# A nanobody against a Vibrio phage tail assembly chaperone-like domain

The nanobody covers a helical face of its target, the N-terminal loop beside it and a stretch near the C-terminus. This surface mixes aromatic and aliphatic side chains with polar and charged ones. The target is a phage tail assembly chaperone-like domain-containing protein from Vibrio.

Target sequence: MDKEFNYNNLNPECELILIRESRKPLLIEADYLVNIALDNGVDIAPYRQYRQKLRDITQTYTTLKDVVWPQKPSLQPSL

Starting nanobody: DVQLVESGGGLVQPGGSLRLSCVASGFSISDSLTGWVRQAPGKGLEWVSYILSSGITLYADSVEGRFAISRDNAKNTLYLQMNRLKPEDTAVYYCAKEYLKDDGGIITKFYIAGQGTQVTVSS

The two are predicted to dock like this:
Amino acid sequence: MDKEFNYNNLNPECELILIRESRKPLLIEADYLVNIALDNGVDIAPYRQYRQKLRDITQTYTTLKDVVWPQKPSLQPSL
Amino acid sequence: DVQLVESGGGLVQPGGSLRLSCVASGFSISDSLTGWVRQAPGKGLEWVSYILSSGITLYADSVEGRFAISRDNAKNTLYLQMNRLKPEDTAVYYCAKEYLKDDGGIITKFYIAGQGTQVTVSS
Repeated sequence: MDKEFNYNNLNPECELILIRESRKPLLIEADYLVNIALDNGVDIAPYRQYRQKLRDITQTYTTLKDVVWPQKPSLQPSL
Repeated sequence: DVQLVESGGGLVQPGGSLRLSCVASGFSISDSLTGWVRQAPGKGLEWVSYILSSGITLYADSVEGRFAISRDNAKNTLYLQMNRLKPEDTAVYYCAKEYLKDDGGIITKFYIAGQGTQVTVSS
């Protein structure tokens, strides 16, 4: 069931904690993508930039509802 | 497939207690941000409580001190102990799991919830 939820009831400290919690699986995958790019010999810069944007996310956003997650780069390099 | 099934709702007098249960399948509750949301009649959805993968618990100001979220990882089950219930706690309560949908690399925050369980606090 796909439902949009309001976050109006939480204080700012809780919001940052929740942003970091939501980021965890994305950071795990970002590390994986950097490793796969290295193993495949493709340009790793987009994957490192994605990972860095995730690491920096709480410098830009303090409310989980407002977070715009960086776009994940594709593992499919051009032919 | 991810599935959440809530139970334990009912009719209770003001000052009473209820314990809600949510059985999860298709994921481990210890690996996810999970919690309880509620929808009062004619109102929007409101987060009530979270439990982080680490086990840290968070509460809305309106329920702090009265409600307690917990989990049993062996049963993959989330609980909400609701004490000193008030008429304003009347709502459908949903167990929810955060899901970050990846659509061609565009990541959107999304929640999966169960069917809900009705809690009615009335004299």

Numbering is sequential along each chain, with no antibody scheme applied. All structures and outcomes here are computed predictions, plausible but untested by experiment. Each trial modifies the current lead, initially the starting nanobody, and is compared with it.

## The CDR3 loop and the helical face

Trial 1 combines Asp102→Tyr and Ile107→Trp and ranks far lower. In the current lead, Asp102 forms a salt bridge with target Lys72, despite lying near target Glu29, and Ile107 rests against target Leu26 and Trp69. The variant has no reliable placement, so lost charge pairing and crowding are only possible explanations.

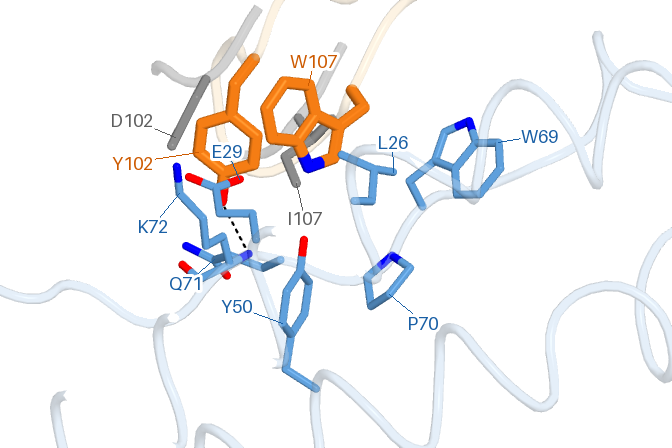
Ile107→Trp and Asp102→Tyr near target Leu26, Glu29, Trp69 and Lys72, with old side chains gray, new ones orange and target residues blue. Each close-up shows one of several predicted models, with close polar atoms joined by dashes; the text follows the consensus of the predictions, so the two can differ.

Trial 2 pairs Asp102→Tyr with Tyr111→Phe, and predicted affinity is much lower. Binder Tyr111 lies against target Phe5 and Tyr7 and hydrogen bonds to the latter. The substitutions remove its hydroxyl and the charge at position 102, but with no dependable complex, their effects cannot be separated.

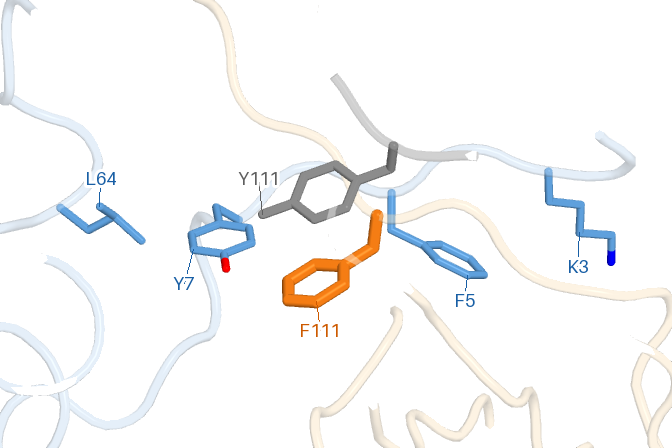
Tyr111→Phe beside target Phe5 and Tyr7.

In trial 3, Leu58→Phe with Gly105→Gln ranks far lower. Binder Leu58 fits against target Cys14, Ile17 and Leu18, while binder Gly105 makes a backbone-to-backbone hydrogen bond with target Lys72. Larger residues might disturb either arrangement, though the variant's position is uncertain.

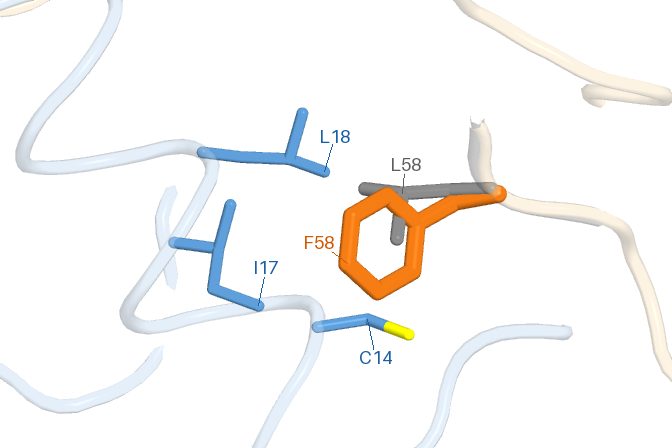
Leu58→Phe, overlaid on the earlier design's pose, near target Cys14, Ile17 and Leu18.

## CDR3 and the target's terminal regions

Trial 4 introduces Thr34→Ile, Leu100→Ile and Tyr111→Phe, ranks higher and becomes the current lead. Binder position 34 has no consistent target contact in either form. Position 100 shifts from target Leu26 to Pro25, and Phe111 gives up the hydrogen bond but keeps its aromatic neighbours and reaches target Leu64.

Elsewhere, binder Tyr94 meets target Lys3, and binder Lys109 gains target Leu26 and a hydrogen bond to the target Ser22 backbone, while binder Trp47 leaves target Phe5. This repacking may explain the gain, which belongs to the substitutions jointly.

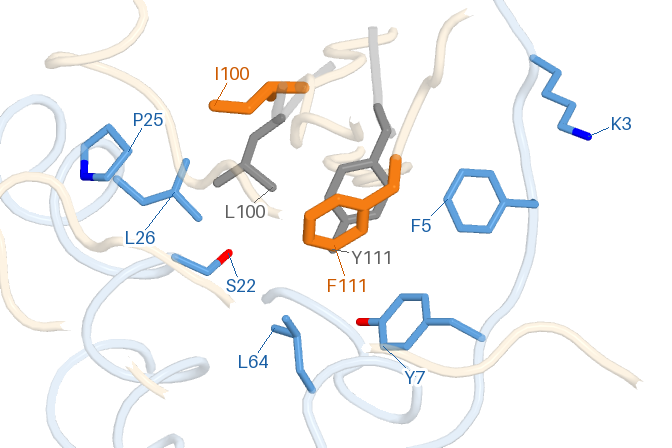
Tyr111→Phe and Leu100→Ile with target Phe5, Tyr7, Pro25, Leu26 and Leu64.

With Gly105→Gln and Phe110→Arg, trial 5 ranks far below the current lead. Binder Phe110 touches target Glu4, a plausible partner for arginine, but the variant cannot be placed with confidence. Suspicion falls on replacing the glycine that bonds to target Lys72, a change shared with trial 3.

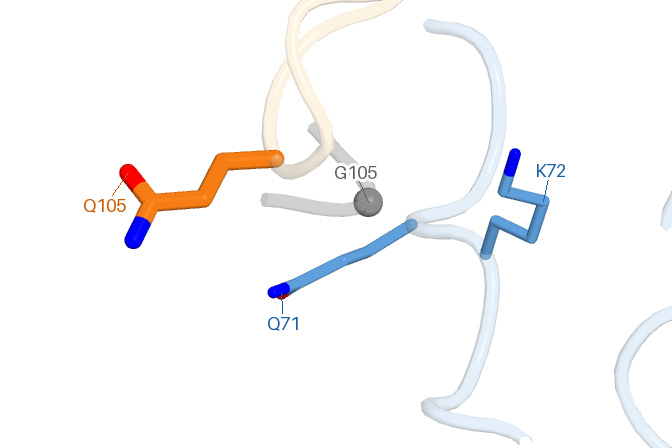
Gly105→Gln next to target Gln71 and Lys72.

Trial 6 makes Ser28→Thr, Ile106→Leu and Lys109→Trp, and predicted affinity is far lower. Binder position 28 stays out of steady contact, and position 106 loosens from target Gln71. Trp109 keeps a hydrogen bond to target Ser22 but exchanges target Leu26 and Trp69 for Tyr7 and Leu64. Binder Leu33 and Ser53 both lose target Glu21, suggesting that the nanobody shifts on the helix.

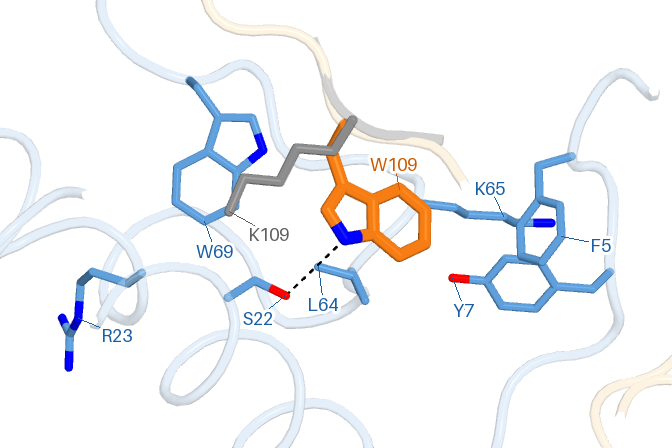
Lys109→Trp among target Tyr7, Ser22, Leu64 and Trp69.

## Around target Glu21 and Ser22

Leu33→Tyr, Leu58→Tyr and Glu98→Leu rank far lower in trial 7. The current lead's leucines together cover target Ile17, Leu18 and Glu21, and its Glu98 hydrogen bonds to target Ser22. A leucine side chain cannot make that bond, and the rings may crowd the helix, but no trustworthy pose confirms this.

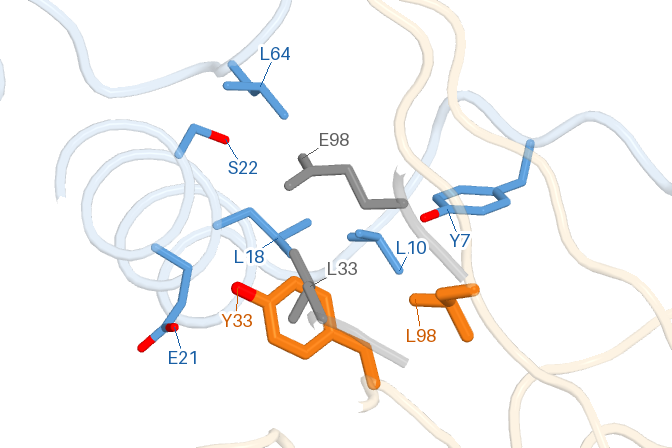
Leu33→Tyr and Glu98→Leu facing target Leu18, Glu21 and Ser22.

Trial 8 brings Lys109→Leu and Phe110→Lys; predicted affinity is higher, and both are carried forward. Leu109 gives up lysine's hydrogen bonds to target Ser22 but stays against target Trp69, while Lys110 adds a salt bridge to target Glu4. Binder Ile100 also gains target Leu26, and binder Ile112 gains target Met1. Removing a charge from nonpolar surroundings and placing one beside an acid could each help.

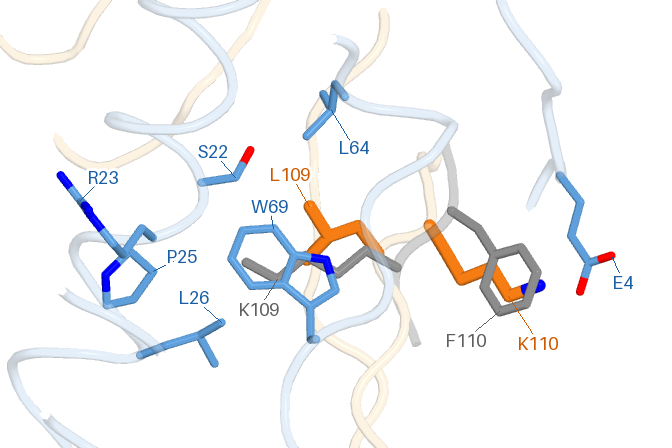
Lys109→Leu and Phe110→Lys with target Glu4, Ser22 and Trp69.

Trial 9, with Leu33→His, Leu52→Tyr and Gly105→Glu, ranks much lower. In the current lead these positions meet target Leu18, Glu21 and the Lys72 backbone, respectively. No convincing complex emerges, so added polarity, added bulk and lost glycine flexibility all remain candidate causes.

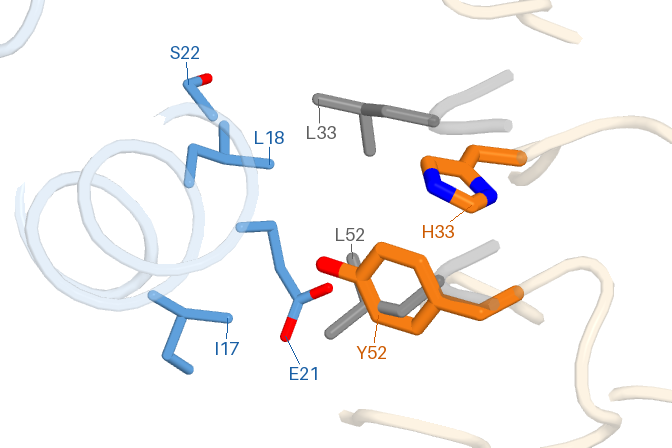
Leu52→Tyr and Leu33→His near target Ile17, Leu18 and Glu21.

## The surfaces around target Trp69 and Tyr7

In trial 10, Tyr50→Phe, Asp102→Phe and Leu109→Ile rank lower. Binder Phe50 still touches target Leu18, and binder Ile109 still touches target Trp69. Phe102 trades the salt bridge for packing against target Leu26 and Lys72. New hydrogen bonds to target Asn6 and Asn9 appear elsewhere, so the lost charge pair may outweigh the added contacts.

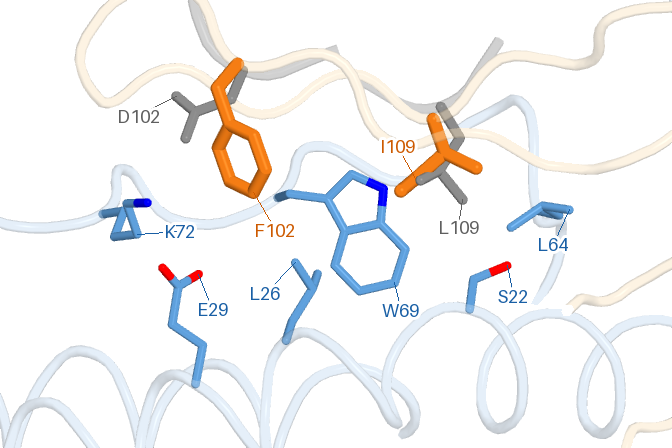
Asp102→Phe and Leu109→Ile beside target Leu26, Trp69 and Lys72.

Trial 11 combines Ile106→Arg and Phe111→Tyr and ranks higher, making it the current lead. Position 106 only grazes target Gln71 before and after. Tyr111 keeps the ring packing and the backbone bond to target Lys3, and restores the hydrogen bond to target Tyr7. That bond plausibly contributes, although binder Gly104 also gains a backbone hydrogen bond to target Gln71, and binder Leu109 reaches target Leu64.

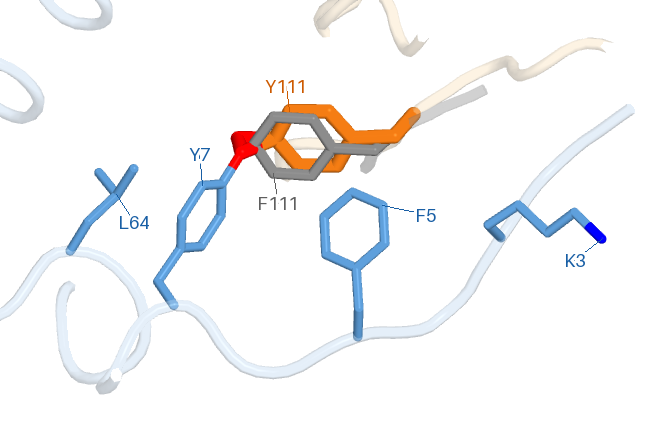
Phe111→Tyr with target Lys3, Phe5 and Tyr7.

Leu58→Ala and Ile107→Arg give far lower predicted affinity in trial 12. Alanine is probably too short to cover target Cys14, Ile17 and Leu18, and arginine brings charge to where isoleucine meets target Leu26 and Trp69. Both readings rest on the old contacts, since the new pose is unreliable.

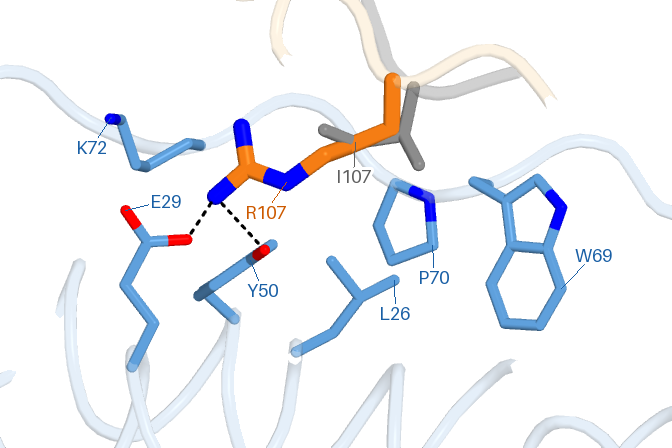
Ile107→Arg near target Leu26, Glu29 and Trp69.

Trial 13 carries Tyr59→Trp, Gly105→His and Leu109→Met and ranks far lower. Binder position 59 remains marginal, and Met109 keeps target Ser22 and Trp69 while swapping Leu64 for Leu26. His105 loses the backbone bond to target Lys72 and merely brushes Gln71. The hold of binder Leu33 and Ser53 on target Glu21 also loosens, which suggests a disturbance spreading beyond the loop.

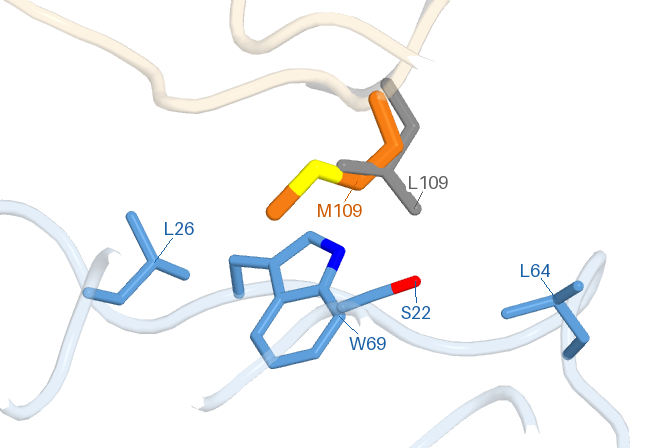
Leu109→Met among target Ser22, Leu26, Leu64 and Trp69.

Trial 14 applies Ile100→Leu and Tyr111→Phe, and predicted affinity is lower. Leu100 keeps target Leu26 but moves from Pro25 to Trp69, which binder Leu109 no longer touches. Phe111 loses the hydrogen bond to target Tyr7. A regained salt bridge between binder Lys110 and target Glu4 apparently does not compensate.

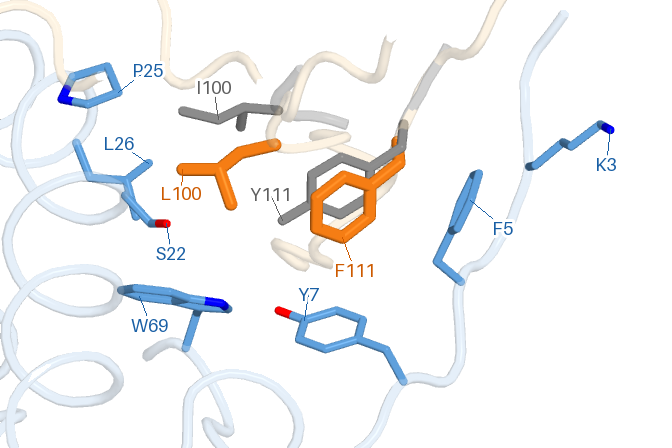
Tyr111→Phe and Ile100→Leu with target Tyr7, Pro25, Leu26 and Trp69.

With Gly105→Gln and Tyr111→Met, trial 15 ranks much lower. Methionine lacks the ring and hydroxyl that tyrosine presents to target Phe5 and Tyr7, and glutamine may hinder backbone pairing with target Lys72. The variant's own contacts are too uncertain to read.

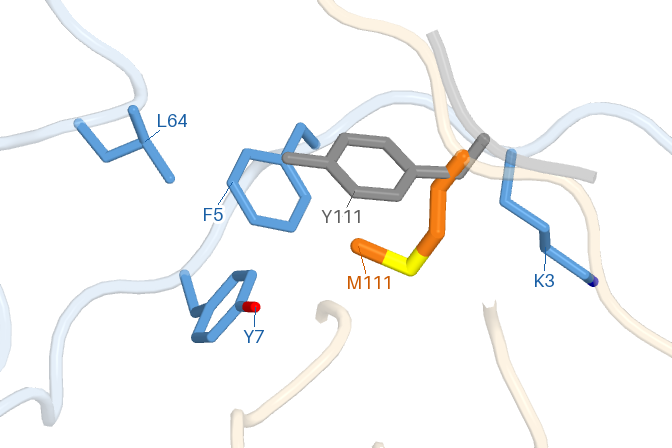
Tyr111→Met beside target Phe5 and Tyr7.

## The target helix and its flanking loop

Trial 16 tests Leu52→Asn and Glu98→Asn, and predicted affinity is far lower. Asn52 adds a hydrogen bond to target Glu21, but neighbouring binder Ser53 loses its side-chain and backbone bonds to that residue. Asn98, shorter than glutamate, hardly reaches target Ser22. The new polar contact seems a poor exchange for the old network.

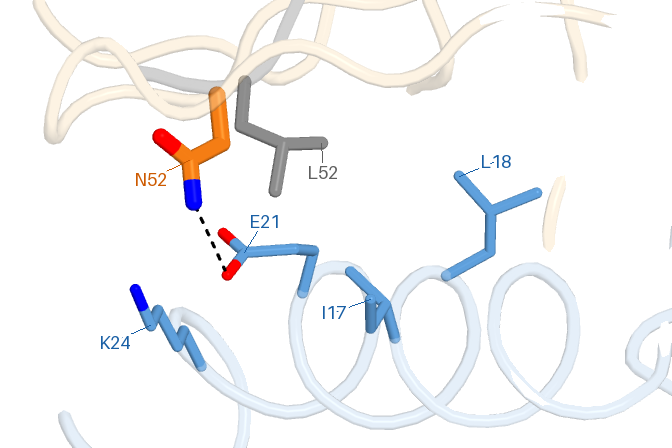
Leu52→Asn near target Ile17, Leu18 and Glu21.

Tyr50→Ile, Ile100→Arg and Asp102→Ile put trial 17 far lower in the ranking. Binder Ile50 retains target Leu18 but loses Leu10. Arg100 replaces packing against target Pro25 and Leu26 with a hydrogen bond to the Ser22 backbone, and Ile102 finds no stable partner in place of target Lys72. Binder Leu33 and Ser53 also release target Glu21, so several losses probably add up.

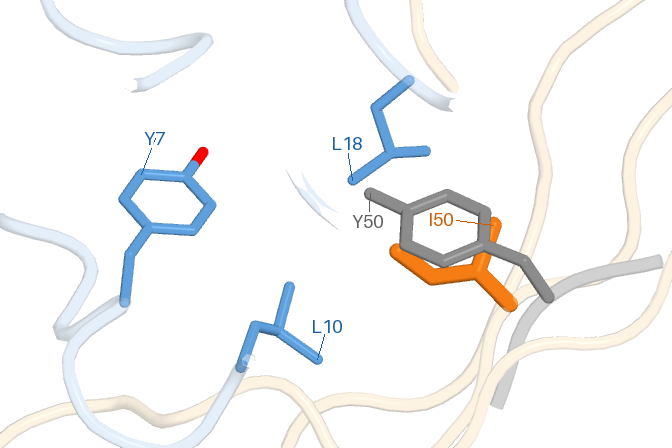
Binder Tyr50→Ile with target Tyr7, Leu10 and Leu18.

Trial 18 pairs Leu109→Arg with Tyr111→Phe and ranks far lower. Arg109 keeps target Leu64 but loses Ser22 and Trp69, and Phe111 lacks the hydrogen bonds to target Lys3 and Tyr7. Contacts with target Leu10, Glu21 and Pro25 also erode, consistent with a long, charged side chain fitting poorly at position 109.

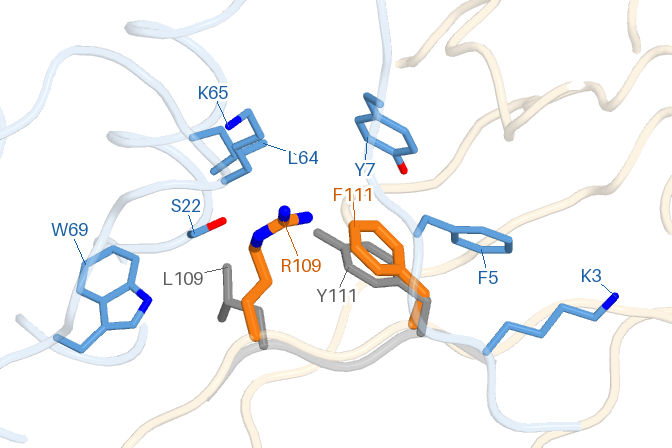
Tyr111→Phe and Leu109→Arg near target Tyr7, Ser22, Leu64 and Trp69.

In trial 19, Tyr50→Leu and Gly105→Lys give much lower predicted affinity. Leucine may not span target Leu10 and Leu18 as binder Tyr50 does, and lysine adds bulk and like charge beside target Lys72. Without a credible pose, both explanations remain tentative.

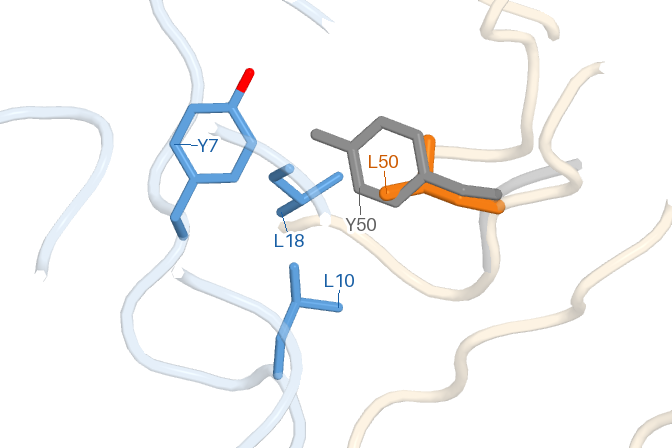
Binder Tyr50→Leu facing target Tyr7, Leu10 and Leu18.

## The whole interface

The best design is the lead from trial 11, which ranks far above the start. It carries Thr34→Ile, Leu100→Ile, Ile106→Arg, Lys109→Leu and Phe110→Lys.

Final nanobody: DVQLVESGGGLVQPGGSLRLSCVASGFSISDSLIGWVRQAPGKGLEWVSYILSSGITLYADSVEGRFAISRDNAKNTLYLQMNRLKPEDTAVYYCAKEYIKDDGGRITLKYIAGQGTQVTVSS

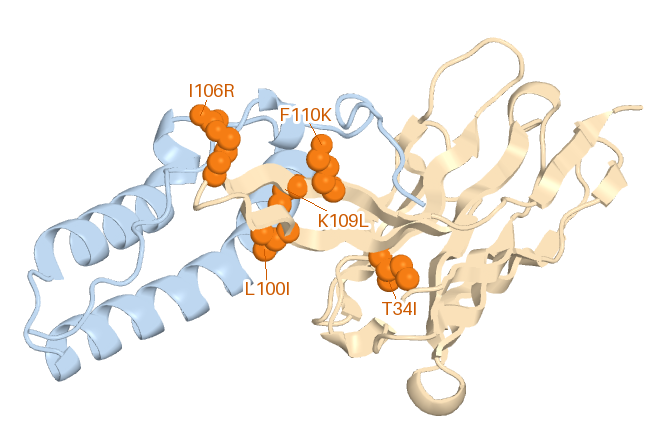
The final complex, with the target pale blue, the binder pale orange and side chains that differ from the start as orange spheres.

In CDR3, the predictions favor medium-sized aliphatic residues, Ile100, Ile107 and Leu109, over target Pro25, Leu26, Leu64 and Trp69. They also favor tyrosine at binder position 111, with its ring against target Phe5 and Tyr7 and a hydrogen bond to the latter, although phenylalanine is tolerated. Binder Lys110 suits nearby target Glu4, but their salt bridge is absent from the final model.

At target Lys72, the preferred partners are binder Asp102 for charge pairing and Gly105 for backbone pairing. Every variant replacing either ranks lower, though always with other substitutions present.

Along the helix, the predictions favor binder Leu33, Tyr50, Leu52 and Leu58 for packing, with Ser53 and Glu98 hydrogen bonding to target Glu21 and Ser22, respectively. They disfavor combinations that loosen the bonds to target Glu21, resize binder Leu58, or put tryptophan or arginine at binder position 107 or 109.